# Designing an antibody against an SHSP domain

A lone phenylalanine sits on a strand of this binding site, among acidic residues, alanines and branched hydrophobic side chains. The target is an SHSP domain-containing protein from Candidatus Magasanikbacteria, and the binder is an antibody Fv. Every structure and binding outcome here comes from a computer prediction, not an experiment.

Target sequence: MAHPYLFDNQNRVESLSDIVGEGELPVDVAETPDTLIVVAPIPGVDPDKIEIHLDGDVLTIRGSRTRELVKTAEHFYSEECFWGDFSRSVILPVEVKADEAEARFKNGMLTLTIPKQTKSHHIPIVVVDEE

Starting design: VH: QVQLVQSGAEVKKPGSSVKVSCKASGGSFLSAVISWVRQAPGQGLEWMGGIDLNRGTTNYAQKFQGRVTITADESTSTAYMELSSLRSEDTAVYYCARENSIKGLSGRNLIWGQGTMVTVSS VL: DIQMTQSPSTLSASVGDRVTITCRASQSIDDDLAWYQQKPGKAPKLLIYKASNLKSGVPSRFSGSGSGTEFTLTISSLQPDDFATYYCQQRDSYPYTFGGGTKVEIK

Modelled complex:
């Protein structure tokens, strides 16, 4: 600790109240030539409670993680896992065919695959020959 | 894009069985739920059952429990519905429908097959 | 099983009319309701999913509303292509039951 410092309780209380909010789901976003792939770790999540919204170029994933195995706990010595509601919104880097999106849940991993729109933006090269 | 192609029309005698196929092309077969819905002439839609290929489970409407069997063959991306002990009231168009196993996405991506007419007459 | 009561069973309307079709569930299904359009000899076509979300490619004159036990499909200005039979379906729990259908006929 480089500097001792004094914190008023108001700052600490406001920081603690922010922890009660919705958790942020980590995601990987990748692509193949024809598809966009989104992978998210969702262990402990009921697959029937996962929501996936794809509006234009914004993908939103929501879910909830319930602390079932420790419901009878009276005290916690450490609480680092996120329990409760979580979400993530990402702006997709490419145009996609949202109505063809597919998702799979296996081994605690959500995999979403979305076909890309295929659109050419090439400036045509016209070879003009006067002969 | 996902397409569903069903087997052709069938004429069956009472007491026999029918097995209708539903071949999926495109998309991921193992992320799907394949449901079966029938419609008797002039009547409404009736949900029969479905197979969730992601979870490996089947569900049947009570009316058909014991007479319907829904299966799938991953290697051919084909789902099957077999209805046994056929009666004249089983005369209907049988549709397969595909949706995603993840509920939040499933309604969005619902695709129907073209339907298979099954006629039960003596 | 969740029973879906759809009304009216038949509706006569003219082009340009505002058409409203209702669906009532025997218990709460939250927003897990779909609306379909079906024309003779064709498979049903999805119009609305999750009560109020318009499927891509469906005309904006179609809209859905409701939650819990009461749901409405509205066609704001009926067009010739809209004369068909409409079904609701609950998708909250198995079996995914359908309403009895509403046939929209030309007046």
């Amino acid at each position: 600790m480089a500097h001792p410092y004094l914190f008023d309780n108001q700052n600490r209380v406001e920081s603690l109240s922010d922890i009660v909010g919705e958790g942020e789901l980590p995601v990987d976003v990748a692509e193949t030539p024809d598809t966009l792939i989104v992978v998210a770790p969702i262990p402990g999540v009921d697959p029937d409670k996962i929501e996936i919204h794809l509006d234009g170029d914004v993908l939103t994933i929501r879910g909830s993680r319930t602390r079932e195995l420790v419901k009878t706990a009276e005290h916690f010595y450490s609480e680092e896992c996120f329990w409760g509601d979580f979400s993530r919104s990402v702006i997709l880097p490419v145009e996609v065919k949202a109505d063809e999106a597919e998702a799979r849940f296996k081994n605690g991993m959500l995999t979403l695959t979305i076909p890309k729109q295929t659109k050419s933006h090439h400036i045509p090269i016209v070879v003009v020959d006067e002969e | 894009q996902v397409q569903l192609v069903q087997s052709g029309a069938e004429v069956k005698k009472p007491g026999s069985s029918v097995k209708v196929s539903c071949k999926a092309s495109g998309g991921s077969f193992l992320s799907a739920v394949i449901s079966w819905v029938r419609q008797a002439p002039g009547q409404g839609l009736e949900w029969m059952g479905g197979i969730d290929l992601n979870r490996g489970t089947t569900n049947y409407a009570q009316k058909f429990q014991g007479r319907v069997t829904i299966t799938a063959d991953e290697s051919t991306s084909t789902a099957y519905m077999e209805l046994s002990s056929l009666r004249s009231e089983d005369t209907a168009v049988y549709y397969c429908a595909r949706e995603n196993s993840i509920k939040g996405l499933s309604g969005r991506n619902l695709i129907w097959g073209q339907g298979t007419m099954v006629t039960v007459s003596s | 099983d969740i029973q879906m009561t759809q009304s009216p069973s038949t509706l006569s309307a003219s082009v340009g009319d505002r058409v409203t079709i209702t669906c009532r569930a025997s218990q709460s299904i939250d927003d897990d309701l779909a609306w379909y359009q079906q024309k003779p000899g064709k498979a049903p076509k999805l119009l609305i999913y999750k009560a109020s979300n318009l499927k891509s490619g469906v005309p904006s004159r179609f809209s859905g509303s409701g939650s819990g036990t009461e749901f409405t499909l509205t066609i704001s200005s009926l067009q010739p292509d809209d004369f068909a039979t409409y079904y609701c379906q609950q998708r909250d729990s198995y079996p995914y039951t359908f309403g009895g259908g509403t046939k929209v006929e030309i007046k």

Numbering runs sequentially along each chain. Each trial is compared with the baseline, the best design up to that point.

## Trial 1: VH 31

With tyrosine in place of VH Ser31, the design comes out far behind in the prediction. This CDR-H1 serine hydrogen-bonds to target Glu102, whereas the variant has no reliable pose. The ring may be too bulky here.

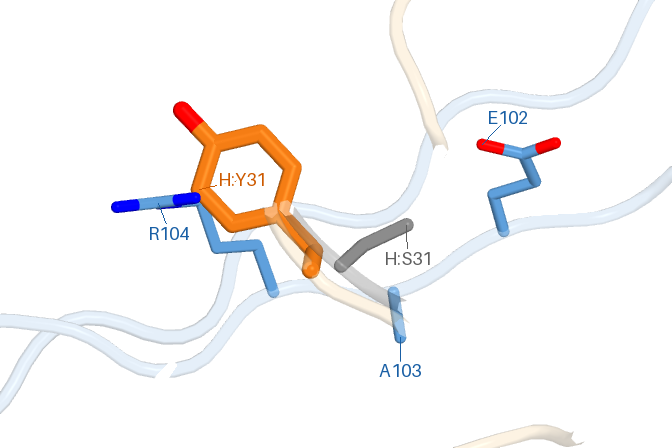
Tyrosine (orange) in place of VH Ser31 (gray), overlaid on the earlier pose beside target Glu102, Ala103 and Arg104 (blue). Here and below, any dashes link polar atoms that lie close in one sampled model; the text follows the consensus of the predictions, so the two can differ.

## Trial 2: VH 105

Tyrosine in place of VH Leu105 gives a better predicted binder. In CDR-H3, leucine lies against target Ile52 and Ala101 through Ala103. Tyrosine rests on target Ala98 and Ala101 and hydrogen-bonds to the Ala98 backbone. Combining a broad ring with a polar tip plausibly outweighs the contacts lost elsewhere, including that of VH Leu30 with target Arg104. This becomes the baseline.

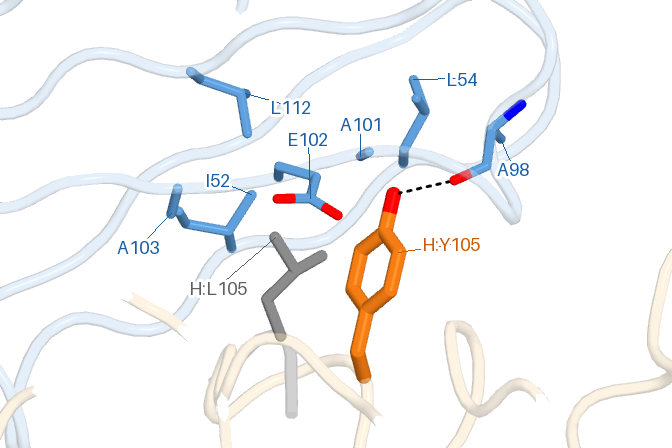
Tyrosine in place of VH Leu105, with target Ile52, Ala98 and Ala101.

## Trial 3: VH 102 and 105

Valine in place of VH Ile102, together with histidine in place of VH Tyr105, is far inferior by the score. The CDR-H3 isoleucine covers target Ile52 and Ala101 through Ala103, while the tyrosine bonds to target Ala98. Both side chains shrink and no dependable pose emerges, but this trial cannot apportion the blame.

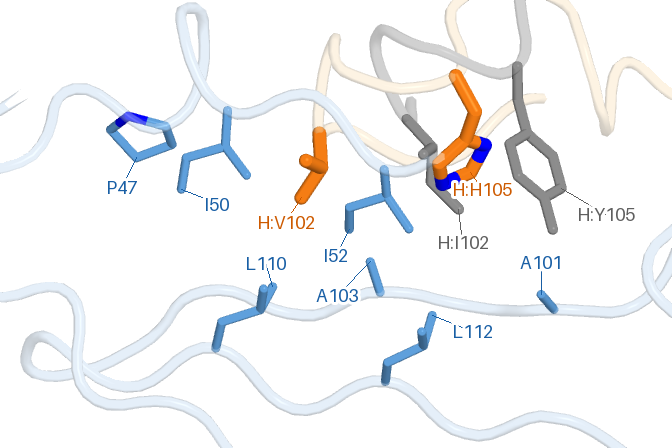
Valine in place of VH Ile102 and histidine in place of VH Tyr105, near target Ile52, Ala101 and Ala103.

## Trial 4: VH 31 and 104

Glutamate in place of VH Ser31 and arginine in place of VH Gly104 leave the design far behind in the prediction. The serine now only grazes target Ala103 and Arg104, and the CDR-H3 glycine skims target Glu51 through His53. The variant's placement is uncertain; either long, charged side chain might crowd these strands.

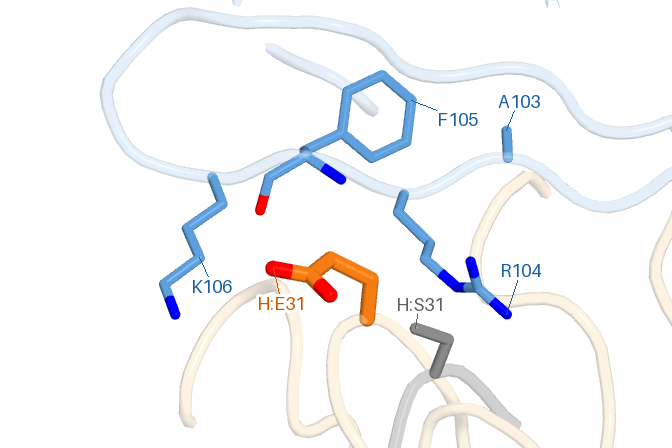
Glutamate in place of VH Ser31, beside target Ala103, Arg104 and Phe105.

## Trial 5: VH 108

Lysine in place of VH Arg108 makes a much poorer predicted binder. This CDR-H3 arginine lies against target Asp99, forms a salt bridge with it and hydrogen-bonds to the target Leu54 backbone. Lysine keeps the charge but yields no trustworthy pose. Arginine's branched tip may be needed to reach both partners.

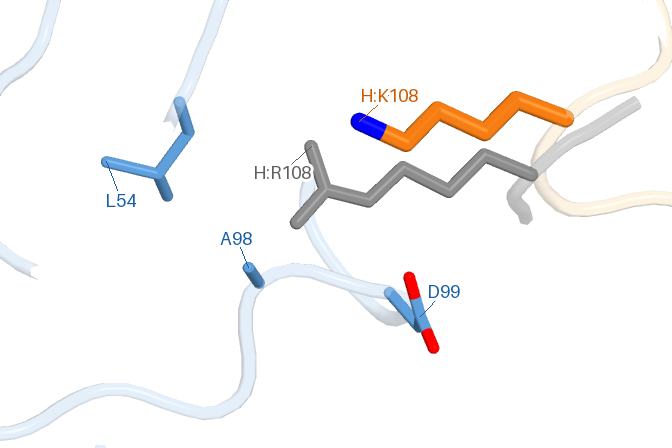
Lysine in place of VH Arg108, with target Leu54, Ala98 and Asp99.

## Trial 6: VH 55

The variant with tyrosine in place of VH Arg55 is inferior by the score. The CDR-H2 arginine forms a salt bridge with target Asp48, while tyrosine only brushes that residue and target Pro47. Losing the charge pair is the likely cost.

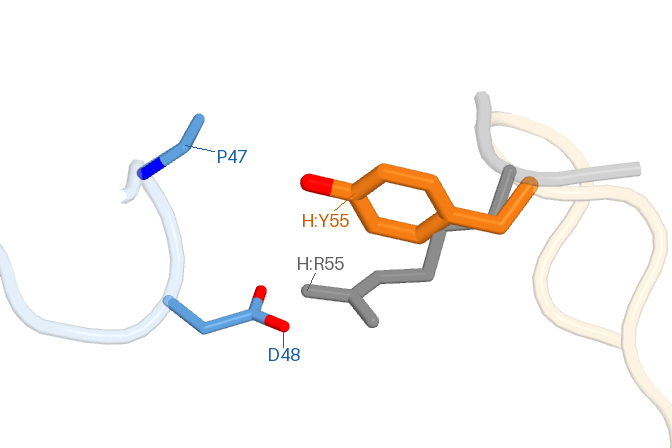
Tyrosine in place of VH Arg55, beside target Pro47 and Asp48.

## Trial 7: VL 56

Phenylalanine in place of VL Ser56 comes out far behind in the prediction. This CDR-L2 serine hydrogen-bonds through its backbone to target Asp99. Phenylalanine could in principle do the same, yet the variant finds no convincing pose. A large nonpolar ring may fit badly beside the acidic loop.

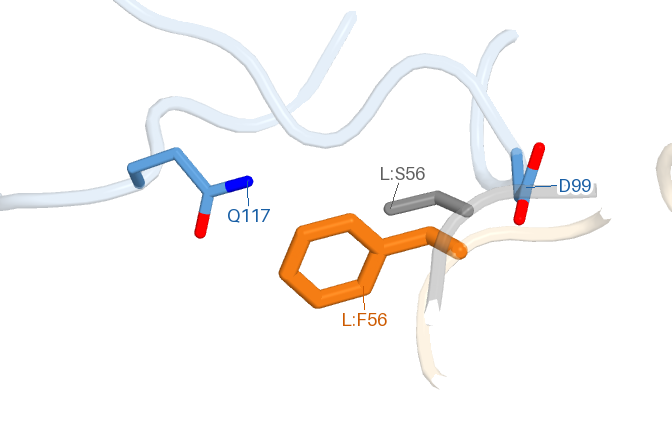
Phenylalanine in place of VL Ser56, with target Asp99 and Gln117.

## Trial 8: VH 102

Leucine in place of VH Ile102 is a poorer predicted binder. It keeps contact with target Ile52 and Ala103 but loses Ala101 and Glu102, and VH Arg108 stops resting against target Asp99. The two side chains are the same size, which suggests that branching next to the backbone suits this spot.

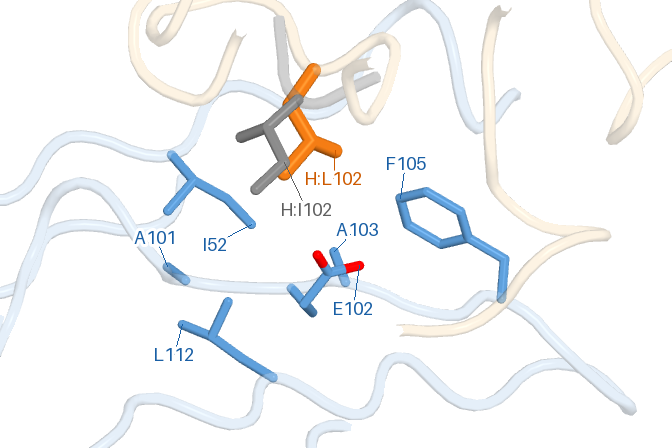
Leucine in place of VH Ile102, among target Ile52, Ala101, Glu102 and Ala103.

## Trial 9: VH 103

With glutamate in place of VH Lys103, the design is far inferior by the score. The CDR-H3 lysine lies along target Glu51, whereas the variant cannot be placed with confidence. Reversing the charge probably introduces repulsion from this acidic surface.

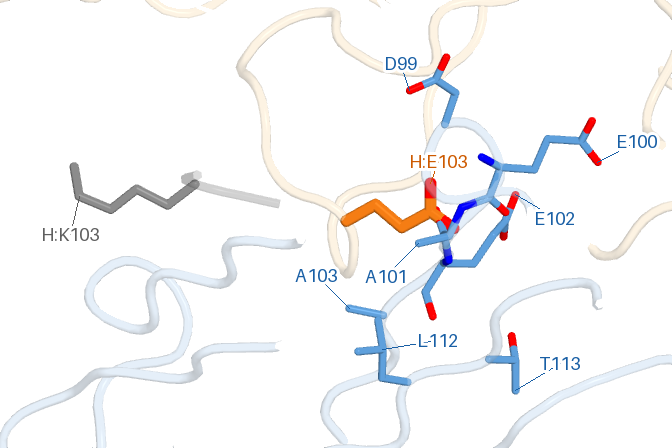
Glutamate in place of VH Lys103, overlaid on the earlier pose with target Asp99, Glu100 and Glu102.

## Trial 10: VH 104

Leucine in place of VH Gly104 gives a much poorer predicted binder. Glycine hardly contacts the target, while leucine presses against target Ile52 and Ala101 through Ala103. However, the pose shifts and VH Asn100 loses its hold on target Ala103. As arginine also fares badly here, in a double swap, the loop may need glycine's small size or flexibility.

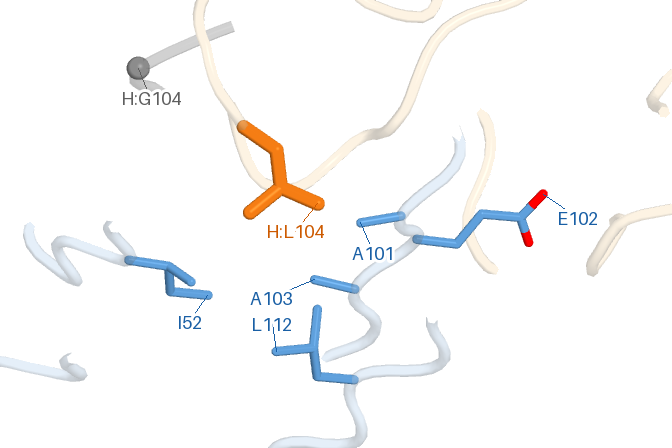
Leucine in place of VH Gly104, with the old binder overlaid on the new pose near target Ile52, Ala101 and Ala103.

## Trial 11: VH 108

Glutamine in place of VH Arg108 comes out behind in the prediction. It makes no lasting target contact, so the links to target Leu54 and Asp99 vanish. New hydrogen bonds elsewhere apparently do not make up the loss. The contacts do not explain why glutamine costs less than lysine.

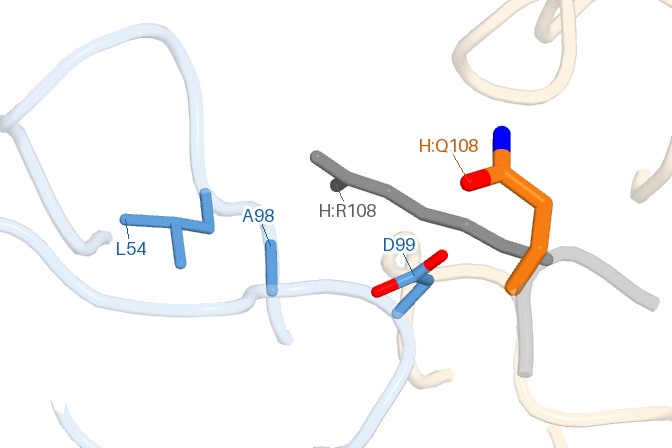
Glutamine in place of VH Arg108, with target Leu54, Ala98 and Asp99.

## Trial 12: VH 105

Methionine in place of VH Tyr105 is inferior by the score. It settles against target Ile52, Ala101, Glu102 and Leu112 in a shifted pose, without the hydrogen bond to target Ala98. Like the original leucine, it offers only nonpolar contact, which seems to be worth less than tyrosine's polar anchor.

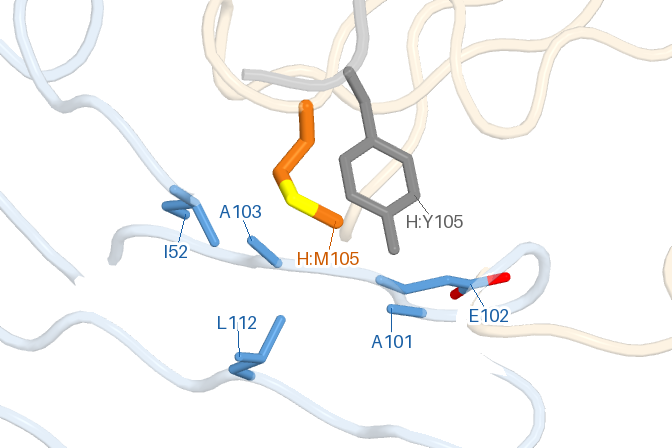
Methionine in place of VH Tyr105, with the old binder overlaid on the new pose near target Ile52, Ala101 and Leu112.

## Trial 13: VH 108 and VL 55

Isoleucine in place of VH Arg108, combined with histidine in place of VL Lys55, produces a much poorer predicted binder. Both original residues contact target Asp99, the lysine from CDR-L2. No reliable pose remains, perhaps because the aspartate loses two positive neighbors at once.

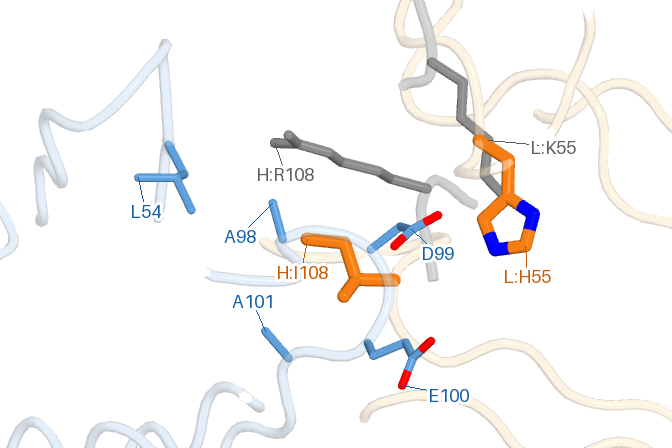
Isoleucine in place of VH Arg108 and histidine in place of VL Lys55, around target Leu54 and Asp99.

## Trial 14: VH 31 and 105

Phenylalanine in place of VH Ser31 and aspartate in place of VH Tyr105 put the design far behind in the prediction. The serine's light contact and the tyrosine's grip on target Ala98 and Ala101 give way to an uncertain pose. Either added bulk in CDR-H1 or a short acid on this nonpolar patch could be responsible.

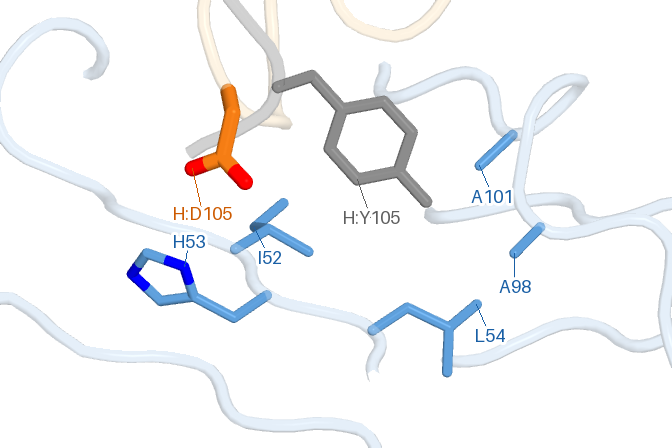
Aspartate in place of VH Tyr105, overlaid on the earlier pose near target Ile52, Ala98 and Ala101.

## Trial 15: VH 100 and 108

Tryptophan in place of VH Asn100, with histidine in place of VH Arg108, is far inferior by the score. The CDR-H3 asparagine touches target Glu102 and hydrogen-bonds to the target Ala103 backbone, while the arginine links target Leu54 and Asp99. The variant has no dependable pose. Losing the arginine could suffice, so tryptophan's own effect is unknown.

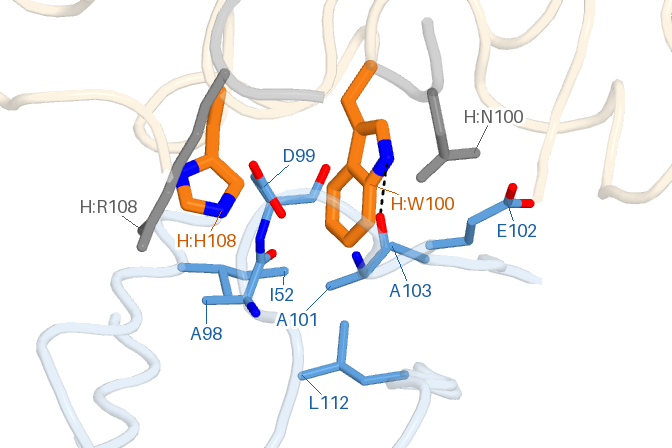
Tryptophan in place of VH Asn100 and histidine in place of VH Arg108, near target Asp99, Glu102 and Ala103.

## Trial 16: VH 28 and 100

With tyrosine in place of VH Ser28 and methionine in place of VH Asn100, the design comes out ahead in the prediction. The CDR-H1 serine scarcely reaches target Glu102, whereas tyrosine covers target Glu102 through Arg104 and hydrogen-bonds to target Thr113. Methionine gives up asparagine's hydrogen bond but lies along target Ala101 through Ala103. Broader coverage of the strand may explain the gain, though neither swap is tested alone. Both enter the baseline.

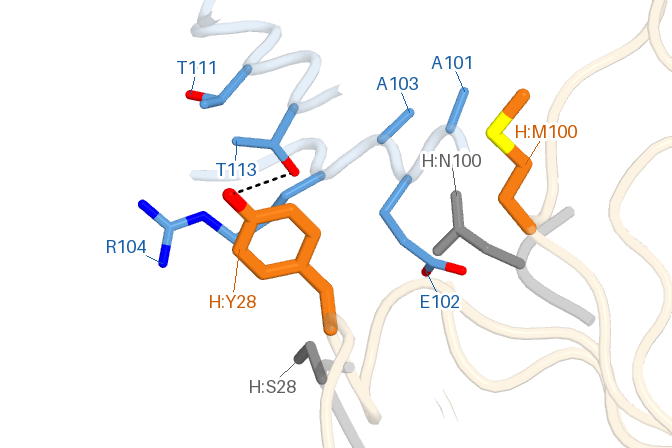
Tyrosine in place of VH Ser28 and methionine in place of VH Asn100, with target Ala101 through Arg104 and Thr113.

## Trial 17: VH 102

Valine in place of VH Ile102 is superior by the score. Isoleucine by now touches target Ile50 through Ile52, Ala103 and Phe105; valine keeps just Ile52 and Phe105. The contacts alone do not explain the gain, but valine retains the branch next to the backbone that leucine lacks and may fit more easily. Its poor showing in trial 3 comes with histidine at VH 105 and an earlier baseline. The swap is kept.

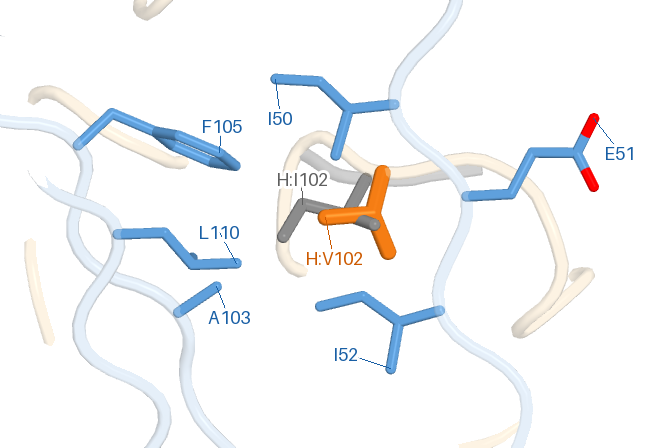
Valine in place of VH Ile102, with target Ile50, Ile52, Ala103 and Phe105.

## The resulting design

The best design carries VH Tyr28, Met100, Val102 and Tyr105. It is a far better predicted binder than the start, with moderate confidence in its modelled interface.

Final design: VH: QVQLVQSGAEVKKPGSSVKVSCKASGGYFLSAVISWVRQAPGQGLEWMGGIDLNRGTTNYAQKFQGRVTITADESTSTAYMELSSLRSEDTAVYYCAREMSVKGYSGRNLIWGQGTMVTVSS VL: DIQMTQSPSTLSASVGDRVTITCRASQSIDDDLAWYQQKPGKAPKLLIYKASNLKSGVPSRFSGSGSGTEFTLTISSLQPDDFATYYCQQRDSYPYTFGGGTKVEIK

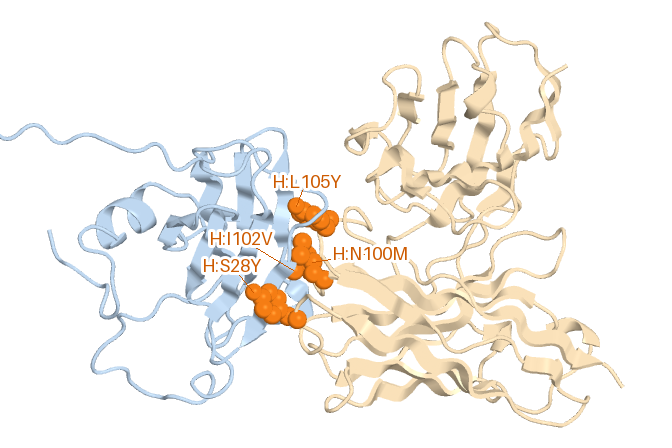
The whole final complex, with the target pale blue, the binder pale orange and the changed side chains as orange spheres.

## What this target wants

The predictions favor positive side chains facing the target's acids: VH Arg108 at target Asp99, VH Arg55 at target Asp48 and VH Lys103 beside target Glu51. VH Arg98 also pairs with target Glu102, and VL Lys55 touches target Asp99, though neither is varied alone.

On the nonpolar surface, they favor a compact, branched VH Val102 against target Ile52 and Phe105, and VH Tyr105 bonded to the target Ala98 backbone. VH Tyr28 and Met100, supported only as a pair, cover the strand around target Ala103.

The modelled interface does best with small residues at VH 31, VH 104 and VL 56. The predictions argue against bulk at those positions, an acid at VH 103, and replacing VH Arg108, even with lysine.